Interviewer: The target is cytidylate kinase from Methanobrevibacter smithii: MIITVGGLAGTGTTTTAELLSEKLGIPFVSSGSIFRAMAEEKGMSVLEFSEFAESNDNIDKEIDKRQAELAKSSENLILEGRLSAYFVEADLKLWLMAPLDVRAQRISQRESKSVDVAKEEIKIREESEALRYLDIHNIDISNLDIYDLMINTDSFDPESITKIILTTLKVI

The starting design is a 63-residue minibinder: MITKEEFLEKYSYYNRKMKEIEKADPYLLSPEAGREYAKYAYKMLDLIVEYGKTQKEEAKLNQ

The predicted pose of the binder on its target:
Amino acid sequence: MIITVGGLAGTGTTTTAELLSEKLGIPFVSSGSIFRAMAEEKGMSVLEFSEFAESNDNIDKEIDKRQAELAKSSENLILEGRLSAYFVEADLKLWLMAPLDVRAQRISQRESKSVDVAKEEIKIREESEALRYLDIHNIDISNLDIYDLMINTDSFDPESITKIILTTLKVI
Amino acid sequence: MITKEEFLEKYSYYNRKMKEIEKADPYLLSPEAGREYAKYAYKMLDLIVEYGKTQKEEAKLNQ
């Protein structure tokens, strides 16, 4: 059972992946964890490796390759990452969404900044990331056709989101 | 060949250590905190791959 969990910042992808992992008794891995493991392989801190990666587009492609390899070598795995669904053969591909105002509020609380500042930063960051996804991977992140189930995480609490996903696994 | 219980115990330990480091240094600004986090992340990923091989081998034997 291979599941991907994707979504923009502030949609609750990590929380959902953790709860789903707990309920199914299978591991989850984030793209960030793969990045940090690569830092260890290079003998670098995460900060040192982040600076290295800024000048090396090949690091992004290597993360995608490692996700695909990890999924192929695993019987059961949840992969959490914005682009995971594009590079991973999976039984269920999830996309989590929430209104910009809700995402901004969640990020504002997490990063201790005003909602207006968080909202503006999200817009700028997501526009820049969307261009990068097109440039490096030829991926239009706004096209959701690849996903099997899309959930608005403002409409349901985390336990309810998990129940919806578990029910979906029973019928597919 | 590790058991599901041995796997979950080690997986939970590595995940907890990573969360503790993030709680103490949320942006991983300390070079030492960053290296410790990356070390546990690597151990966790290696554990998942090793357990995945065990599960695939068990599936073959049970056919």

How does it sit on the target?

Designer: It has no placement that can be trusted. All the structures and outcomes here are computed rather than measured, so real binding may differ. Each mutant is made from the best design so far, the incumbent, and compared with it.

Interviewer: Should R35K+Y51W be avoided?

Designer: Yes, predicted binding drops. Both swaps are in the binder's second helix, one keeping a positive charge and the other enlarging an aromatic side chain. Neither design is reliably placed, so contacts can't explain the loss. The starting design stays.

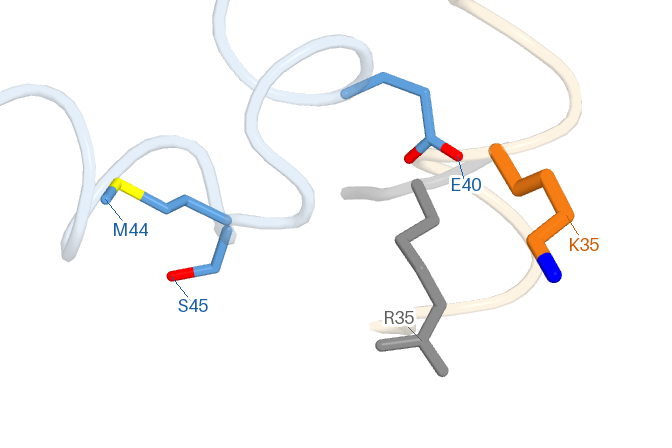
R35K with target Glu40, Met44 and Ser45, showing the old side chain in gray, the new one in orange and target residues in blue. Here and below, any dashes link polar atoms that lie close in one sampled model; some don't hold up in repeat predictions, and the text doesn't count them.

Interviewer: Is Y27F worth synthesizing if my goal is tighter binding?

Designer: Likely yes, though the predicted gain is slight. The swap removes a hydroxyl from a ring in the binder's loop. The binder now has a credible placement, but its Phe27 makes no consistent contact with the target, so the cause is unclear. This mutant becomes the incumbent.

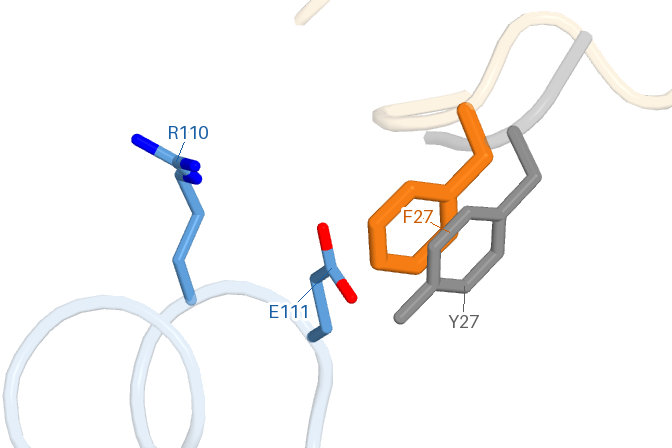
Y27F, shown with target Arg110 and Glu111.

Interviewer: Is R35E+G52E predicted to strengthen or weaken binding?

Designer: To weaken it. In the incumbent's second helix, Arg35 grazes target Glu40 and Gly52 grazes target Ser73. With both swaps, the placement becomes uncertain. A glutamate at 35 might repel Glu40, or one at 52 might crowd Ser73, but their effects can't be separated.

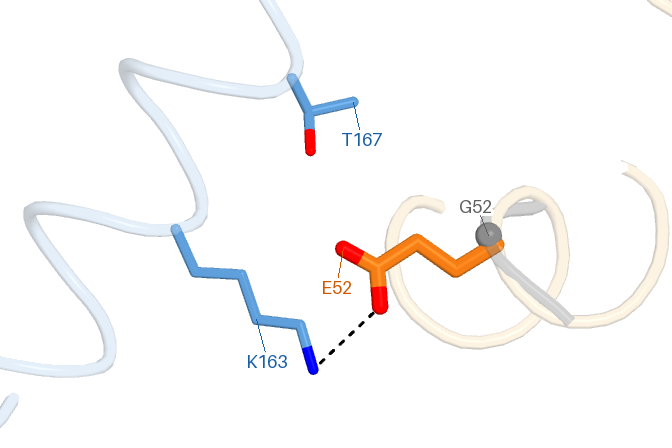
G52E with target Lys163 and Thr167, the old binder overlaid on the new pose.

Interviewer: Should I steer clear of K39Y?

Designer: Yes, binding is expected to fall. Binder Lys39, in the second helix, has no lasting contact with the target, yet replacing its flexible, charged chain with a ring leaves the binder without a dependable pose. The contacts don't tell us why.

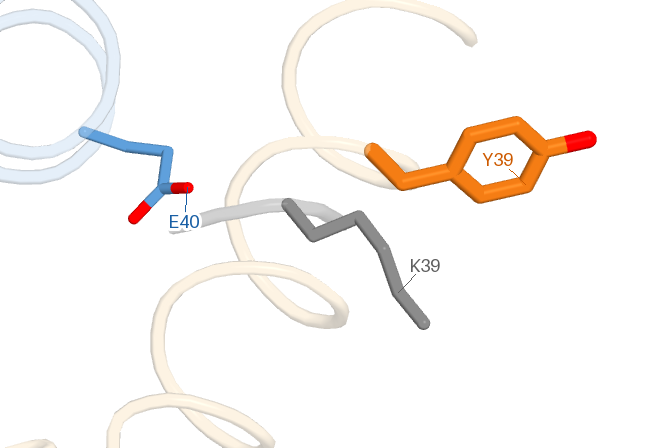
K39Y, shown with target Glu40.

Interviewer: Would A38F be worth making for tighter binding?

Designer: No, it is predicted to bind worse. Binder Ala38, in the second helix, rests against target Glu40, and with phenylalanine there the binder no longer settles in a clear position. A space that suits a methyl group may be too tight for a ring.

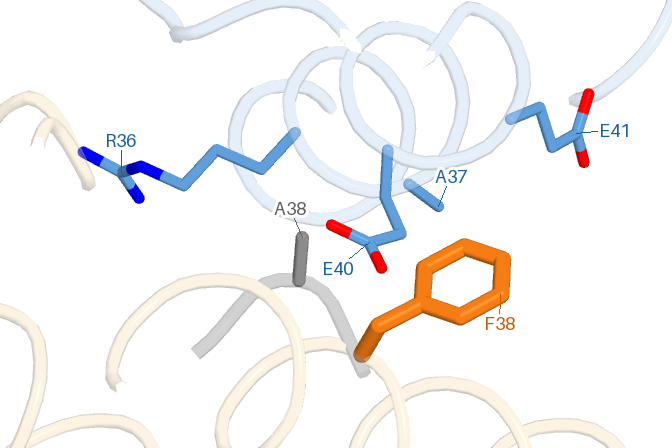
A38F, shown with target Arg36, Ala37, Glu40 and Glu41.

Interviewer: Does K56R strengthen or weaken predicted binding?

Designer: It weakens it. Late in the binder's second helix, Lys56 hydrogen-bonds to the backbone of target Lys72 and lies against Ser73. The mutant has no reliable placement. Arginine keeps the charge, so perhaps its broader, flat tip fits less well. The incumbent still carries only Y27F.

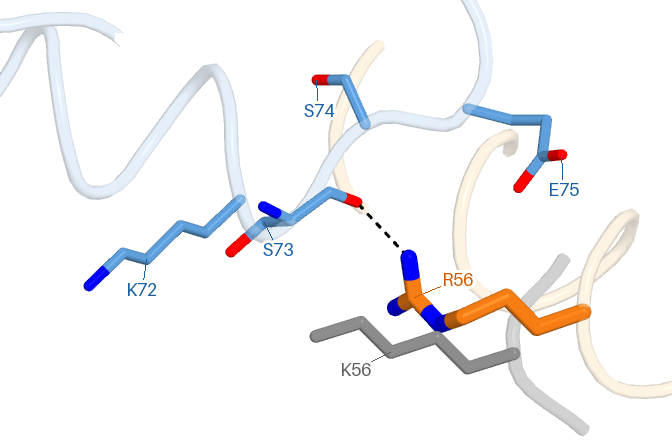
K56R, shown with target Lys72, Ser73, Ser74 and Glu75.

Interviewer: Should A41F+Y51W be avoided?

Designer: No, it boosts predicted binding greatly. In the binder's second helix, Ala41 only brushes target Ser33, whereas Phe41 nestles against Val29, Ser33, Ile34 and Ala37. The ring appears to fill a largely hydrophobic patch between a target strand and helix, shielding surface that alanine can't reach.

Binder position 51 has no consistent target contact with either side chain. That points toward Phe41, although this pair alone can't assign the credit. Both swaps enter the incumbent.

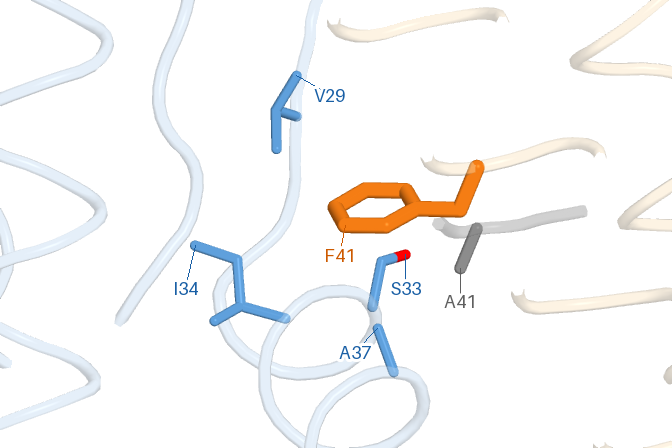
A41F, shown with target Val29, Ser33, Ile34 and Ala37.

Interviewer: Is L28N+G34K worth synthesizing?

Designer: No, its predicted binding is far worse. Leu28 in the binder's loop leans on target Arg36 and Val46, while Gly34 in the second helix just reaches target Glu40. The mutant has no clear pose. Polar asparagine may give up leucine's hydrophobic packing, and lysine may not fit where glycine does, despite the acid nearby. Either or both could be responsible.

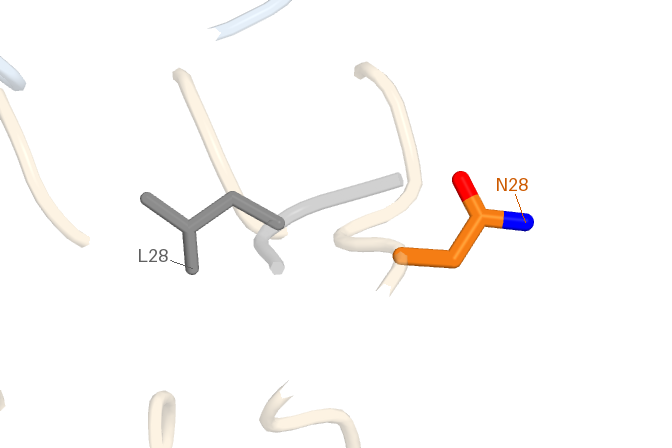
L28N, with the old binder overlaid on the new pose and no target residue near enough to draw.

Interviewer: Is K19N+R35K expected to strengthen or weaken binding?

Designer: Neither; predicted binding stays about the same. Lys19 in the binder's first helix forms a salt bridge with target Glu18, which Asn19 only skims. Binder Lys35 keeps arginine's packing and backbone hydrogen bond with target Glu40.

Elsewhere, binder Phe27 gains a backbone-to-backbone hydrogen bond with target Val46, and binder Val49 loses its packing against target Ser73. The salt bridge may be worth little, as is common on exposed surfaces, or its loss may be offset. Neither swap is kept.

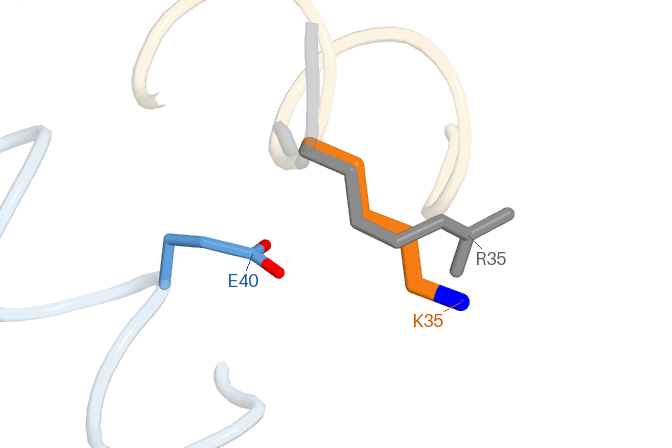
R35K, shown with target Glu40.

Interviewer: Is L29D a swap to avoid?

Designer: No, it improves predicted binding. Leu29 in the binder's loop hardly reaches target Ser45, and Asp29 has no regular partner on the target, so no new contact explains the gain. Aspartate may simply suit a water-exposed loop better than a greasy leucine does. It joins Y27F+A41F+Y51W in the incumbent.

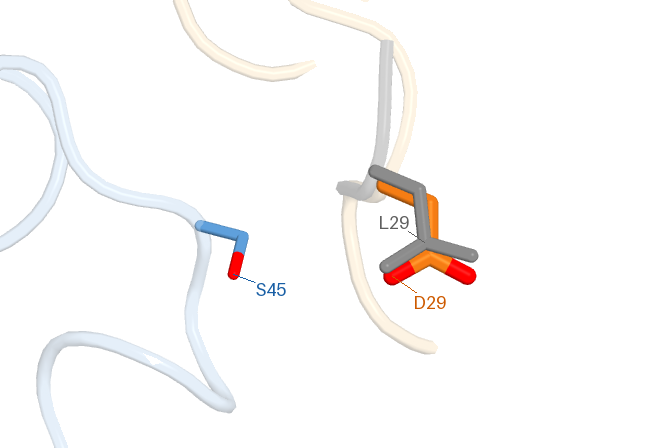
L29D, shown with target Ser45.

Interviewer: For tighter binding, is R35Y worth making?

Designer: Probably not; computed binding looks unchanged. Binder Tyr35 keeps the backbone hydrogen bond to target Glu40 but loses arginine's packing there. Binder Ala38 gains contact with target Ala37, while binder Lys56 stops packing against target Glu75. A bond made through the backbone needs no particular side chain, which may explain the tolerance.

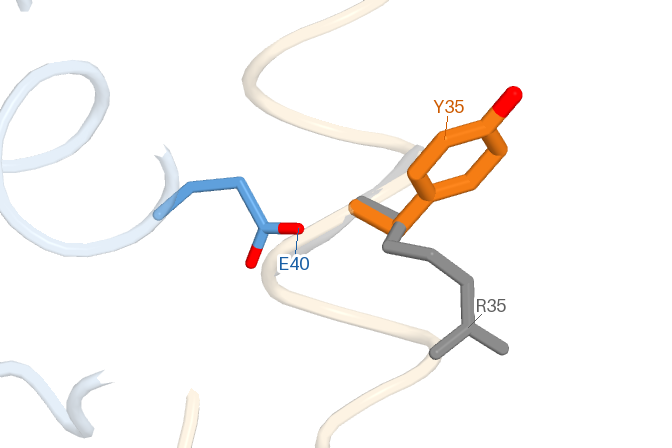
R35Y, shown with target Glu40.

Interviewer: Which way does Y11Q move predicted binding?

Designer: Neither way to speak of. Tyr11, in the binder's first helix, lies against target Pro27 and hydrogen-bonds to the backbone of Phe28. Glutamine keeps that bond and trades the proline contact for a hydrogen bond to target Ser21.

Around it, binder Phe7 gains packing with target Gly25 and Ile26, and the backbone bond between binder Phe27 and target Val46 appears. Binder Leu8 and Phe41 lose their packing with target Gly25 and Val29 respectively, and binder Tyr37 loses its hydrogen bond to target Ser33. These changes may roughly cancel.

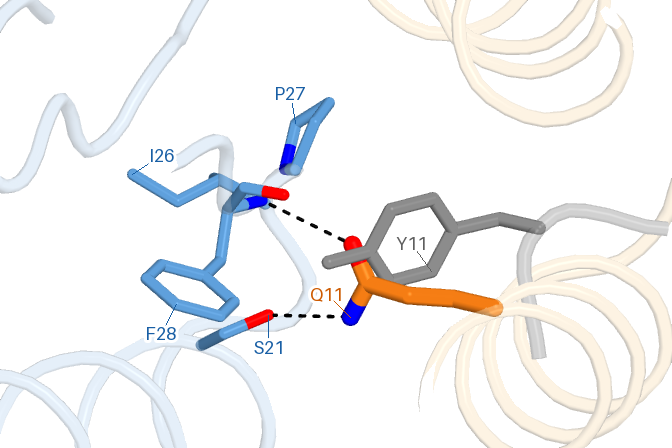
Y11Q, shown with target Ser21, Ile26, Pro27 and Phe28.

Interviewer: Should Y11F be avoided?

Designer: Not necessarily; it's predicted to be neutral. Without the hydroxyl, binder Phe11 loses the hydrogen bond but sits against both target Pro27 and Phe28. Binder Asn15 also meets Phe28, the loop's backbone bond to target Val46 forms, and binder Tyr37 loses its packing with target Ser33. Position 11 seems to manage with either a ring or a hydrogen-bonding group. Tyrosine stays.

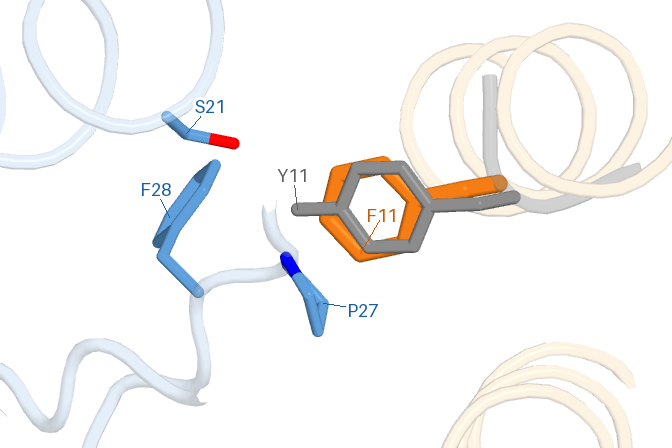
Y11F, shown with target Ser21, Pro27 and Phe28.

Interviewer: Would S12A+R35K be worth synthesizing?

Designer: Probably not; modelled binding is much the same. Position 12, in the binder's first helix, has no stable target contact as serine or alanine. Binder Lys35 still lies against target Glu40, though here without the backbone hydrogen bond, while binder Phe27 gains its backbone bond to target Val46. Even the bond to Glu40 therefore looks dispensable or replaceable.

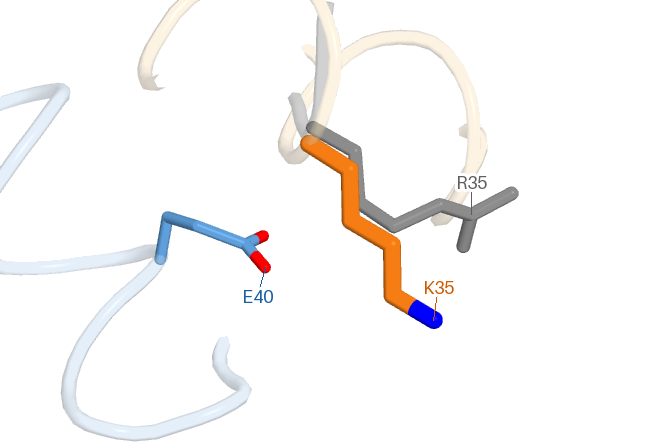
R35K, shown with target Glu40.

Interviewer: Is F27Y predicted to strengthen or weaken binding?

Designer: Neither; the prediction stays about level. This restores the starting tyrosine in the binder's loop, and either ring only grazes target Val46. Phenylalanine's slight earlier advantage doesn't show in this background, so it's no evidence that the target disfavors a hydroxyl here. The incumbent keeps Phe27.

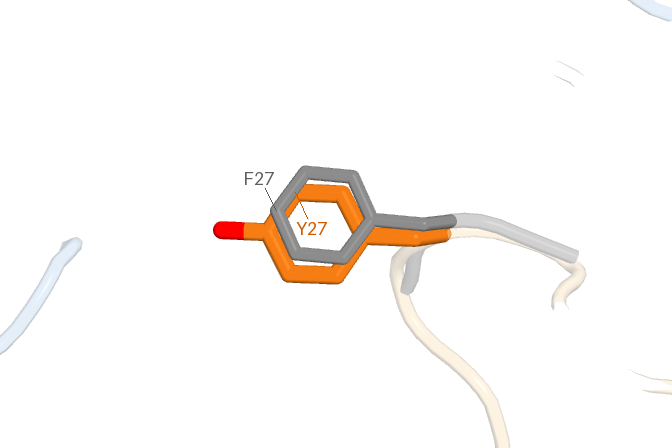
F27Y, with no target residue near enough to draw.

Interviewer: Should I avoid F27Y+W51Y?

Designer: Not necessarily; expected binding hardly moves. Binder residue 27 still brushes target Val46, and neither tryptophan nor tyrosine at binder position 51 engages the target consistently. Since F27Y alone is neutral, undoing Y51W seems to cost nothing either. That supports A41F as the source of the large gain from A41F+Y51W.

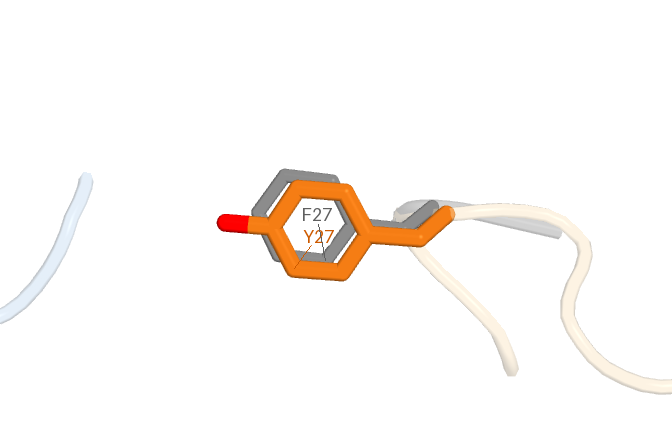
F27Y, with no target residue within drawing range.

Interviewer: Is L45I worth making if I want tighter binding?

Designer: Probably not; predicted binding looks unchanged. In the binder's second helix, Ile45 covers target Val29 and Leu70 as leucine does. The loop's backbone bond to target Val46 appears, while binder Tyr37 and Phe41 lose their packing with target Ser33 and Val29 respectively. This hydrophobic patch seems to accept either branching pattern.

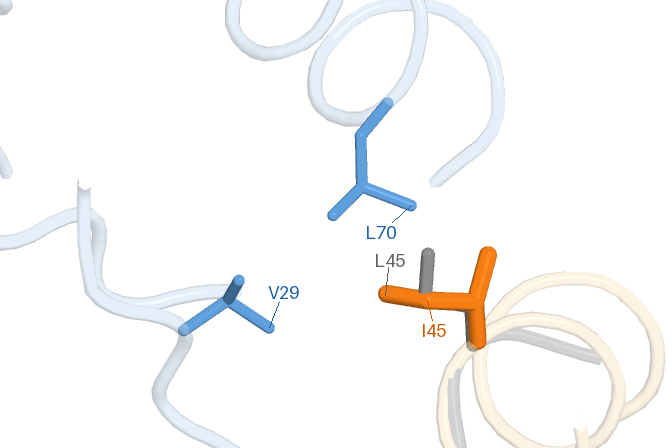
L45I, shown with target Val29 and Leu70.

Interviewer: Does F27L strengthen or weaken predicted binding?

Designer: Neither; it comes out about the same. Where binder Phe27 only skims target Val46, Leu27 makes a backbone-to-backbone hydrogen bond with it, and binder Gln55 gains contact with target Asn76. That backbone bond turns up in several neutral mutants, a reminder that an added hydrogen bond need not improve a design.

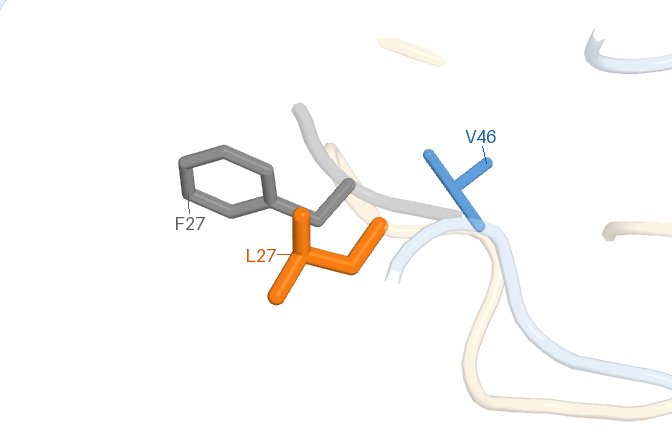
F27L, shown with target Val46.

Interviewer: Which design is best overall?

Designer: The one carrying Y27F+L29D+A41F+Y51W: MITKEEFLEKYSYYNRKMKEIEKADPFLDSPEAGREYAKYFYKMLDLIVEWGKTQKEEAKLNQ

It is predicted to bind far better than the starting design, though confidence in its modelled interface is only moderate.

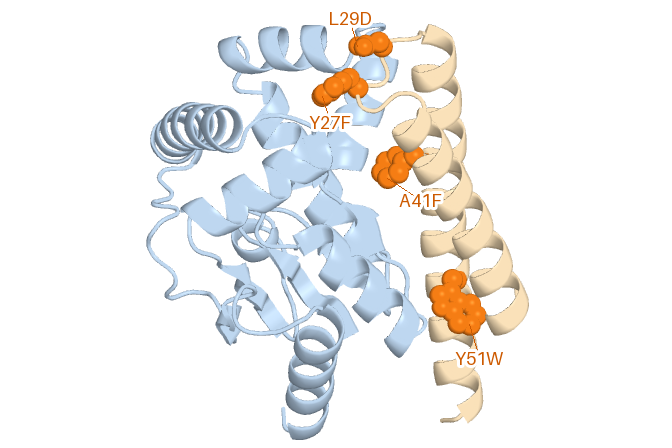
The whole final complex, with the target in pale blue, the binder in pale orange and side chains that differ from the start as orange spheres.

Interviewer: So what does this target want from a binder?

Designer: The predictions favor a hydrophobic face on the binder's second helix. The clearest preference is phenylalanine over alanine at 41, reaching target Val29, Ser33, Ile34 and Ala37. Beside it, leucine or isoleucine at 45 covers target Val29 and Leu70, and binder Ile48 meets target Pro27 and Leu77. In the first helix, position 11 can meet target Phe28 with tyrosine, phenylalanine or glutamine. In the loop, the favored design has Leu28 against target Arg36 and Val46, and aspartate rather than leucine at 29.

Polar contacts surround that face. Binder Tyr37 and Tyr42 hydrogen-bond to target Ser33 and Glu41, and binder Lys19, Glu22 and Lys56 form salt bridges with target Glu18, Arg36 and Glu75 respectively. The Lys19 bridge looks expendable, while binder positions 22, 37, 42 and 48 are untested.

The predictions argue against a bulky ring in place of the binder's small Ala38, tyrosine at 39, arginine at 56 and R35E+G52E, though all of those are judged before Phe41 is present. With it present, they strongly disfavor L28N+G34K. They leave room for phenylalanine, tyrosine or leucine at 27, arginine, lysine or tyrosine at 35, and tryptophan or tyrosine at 51.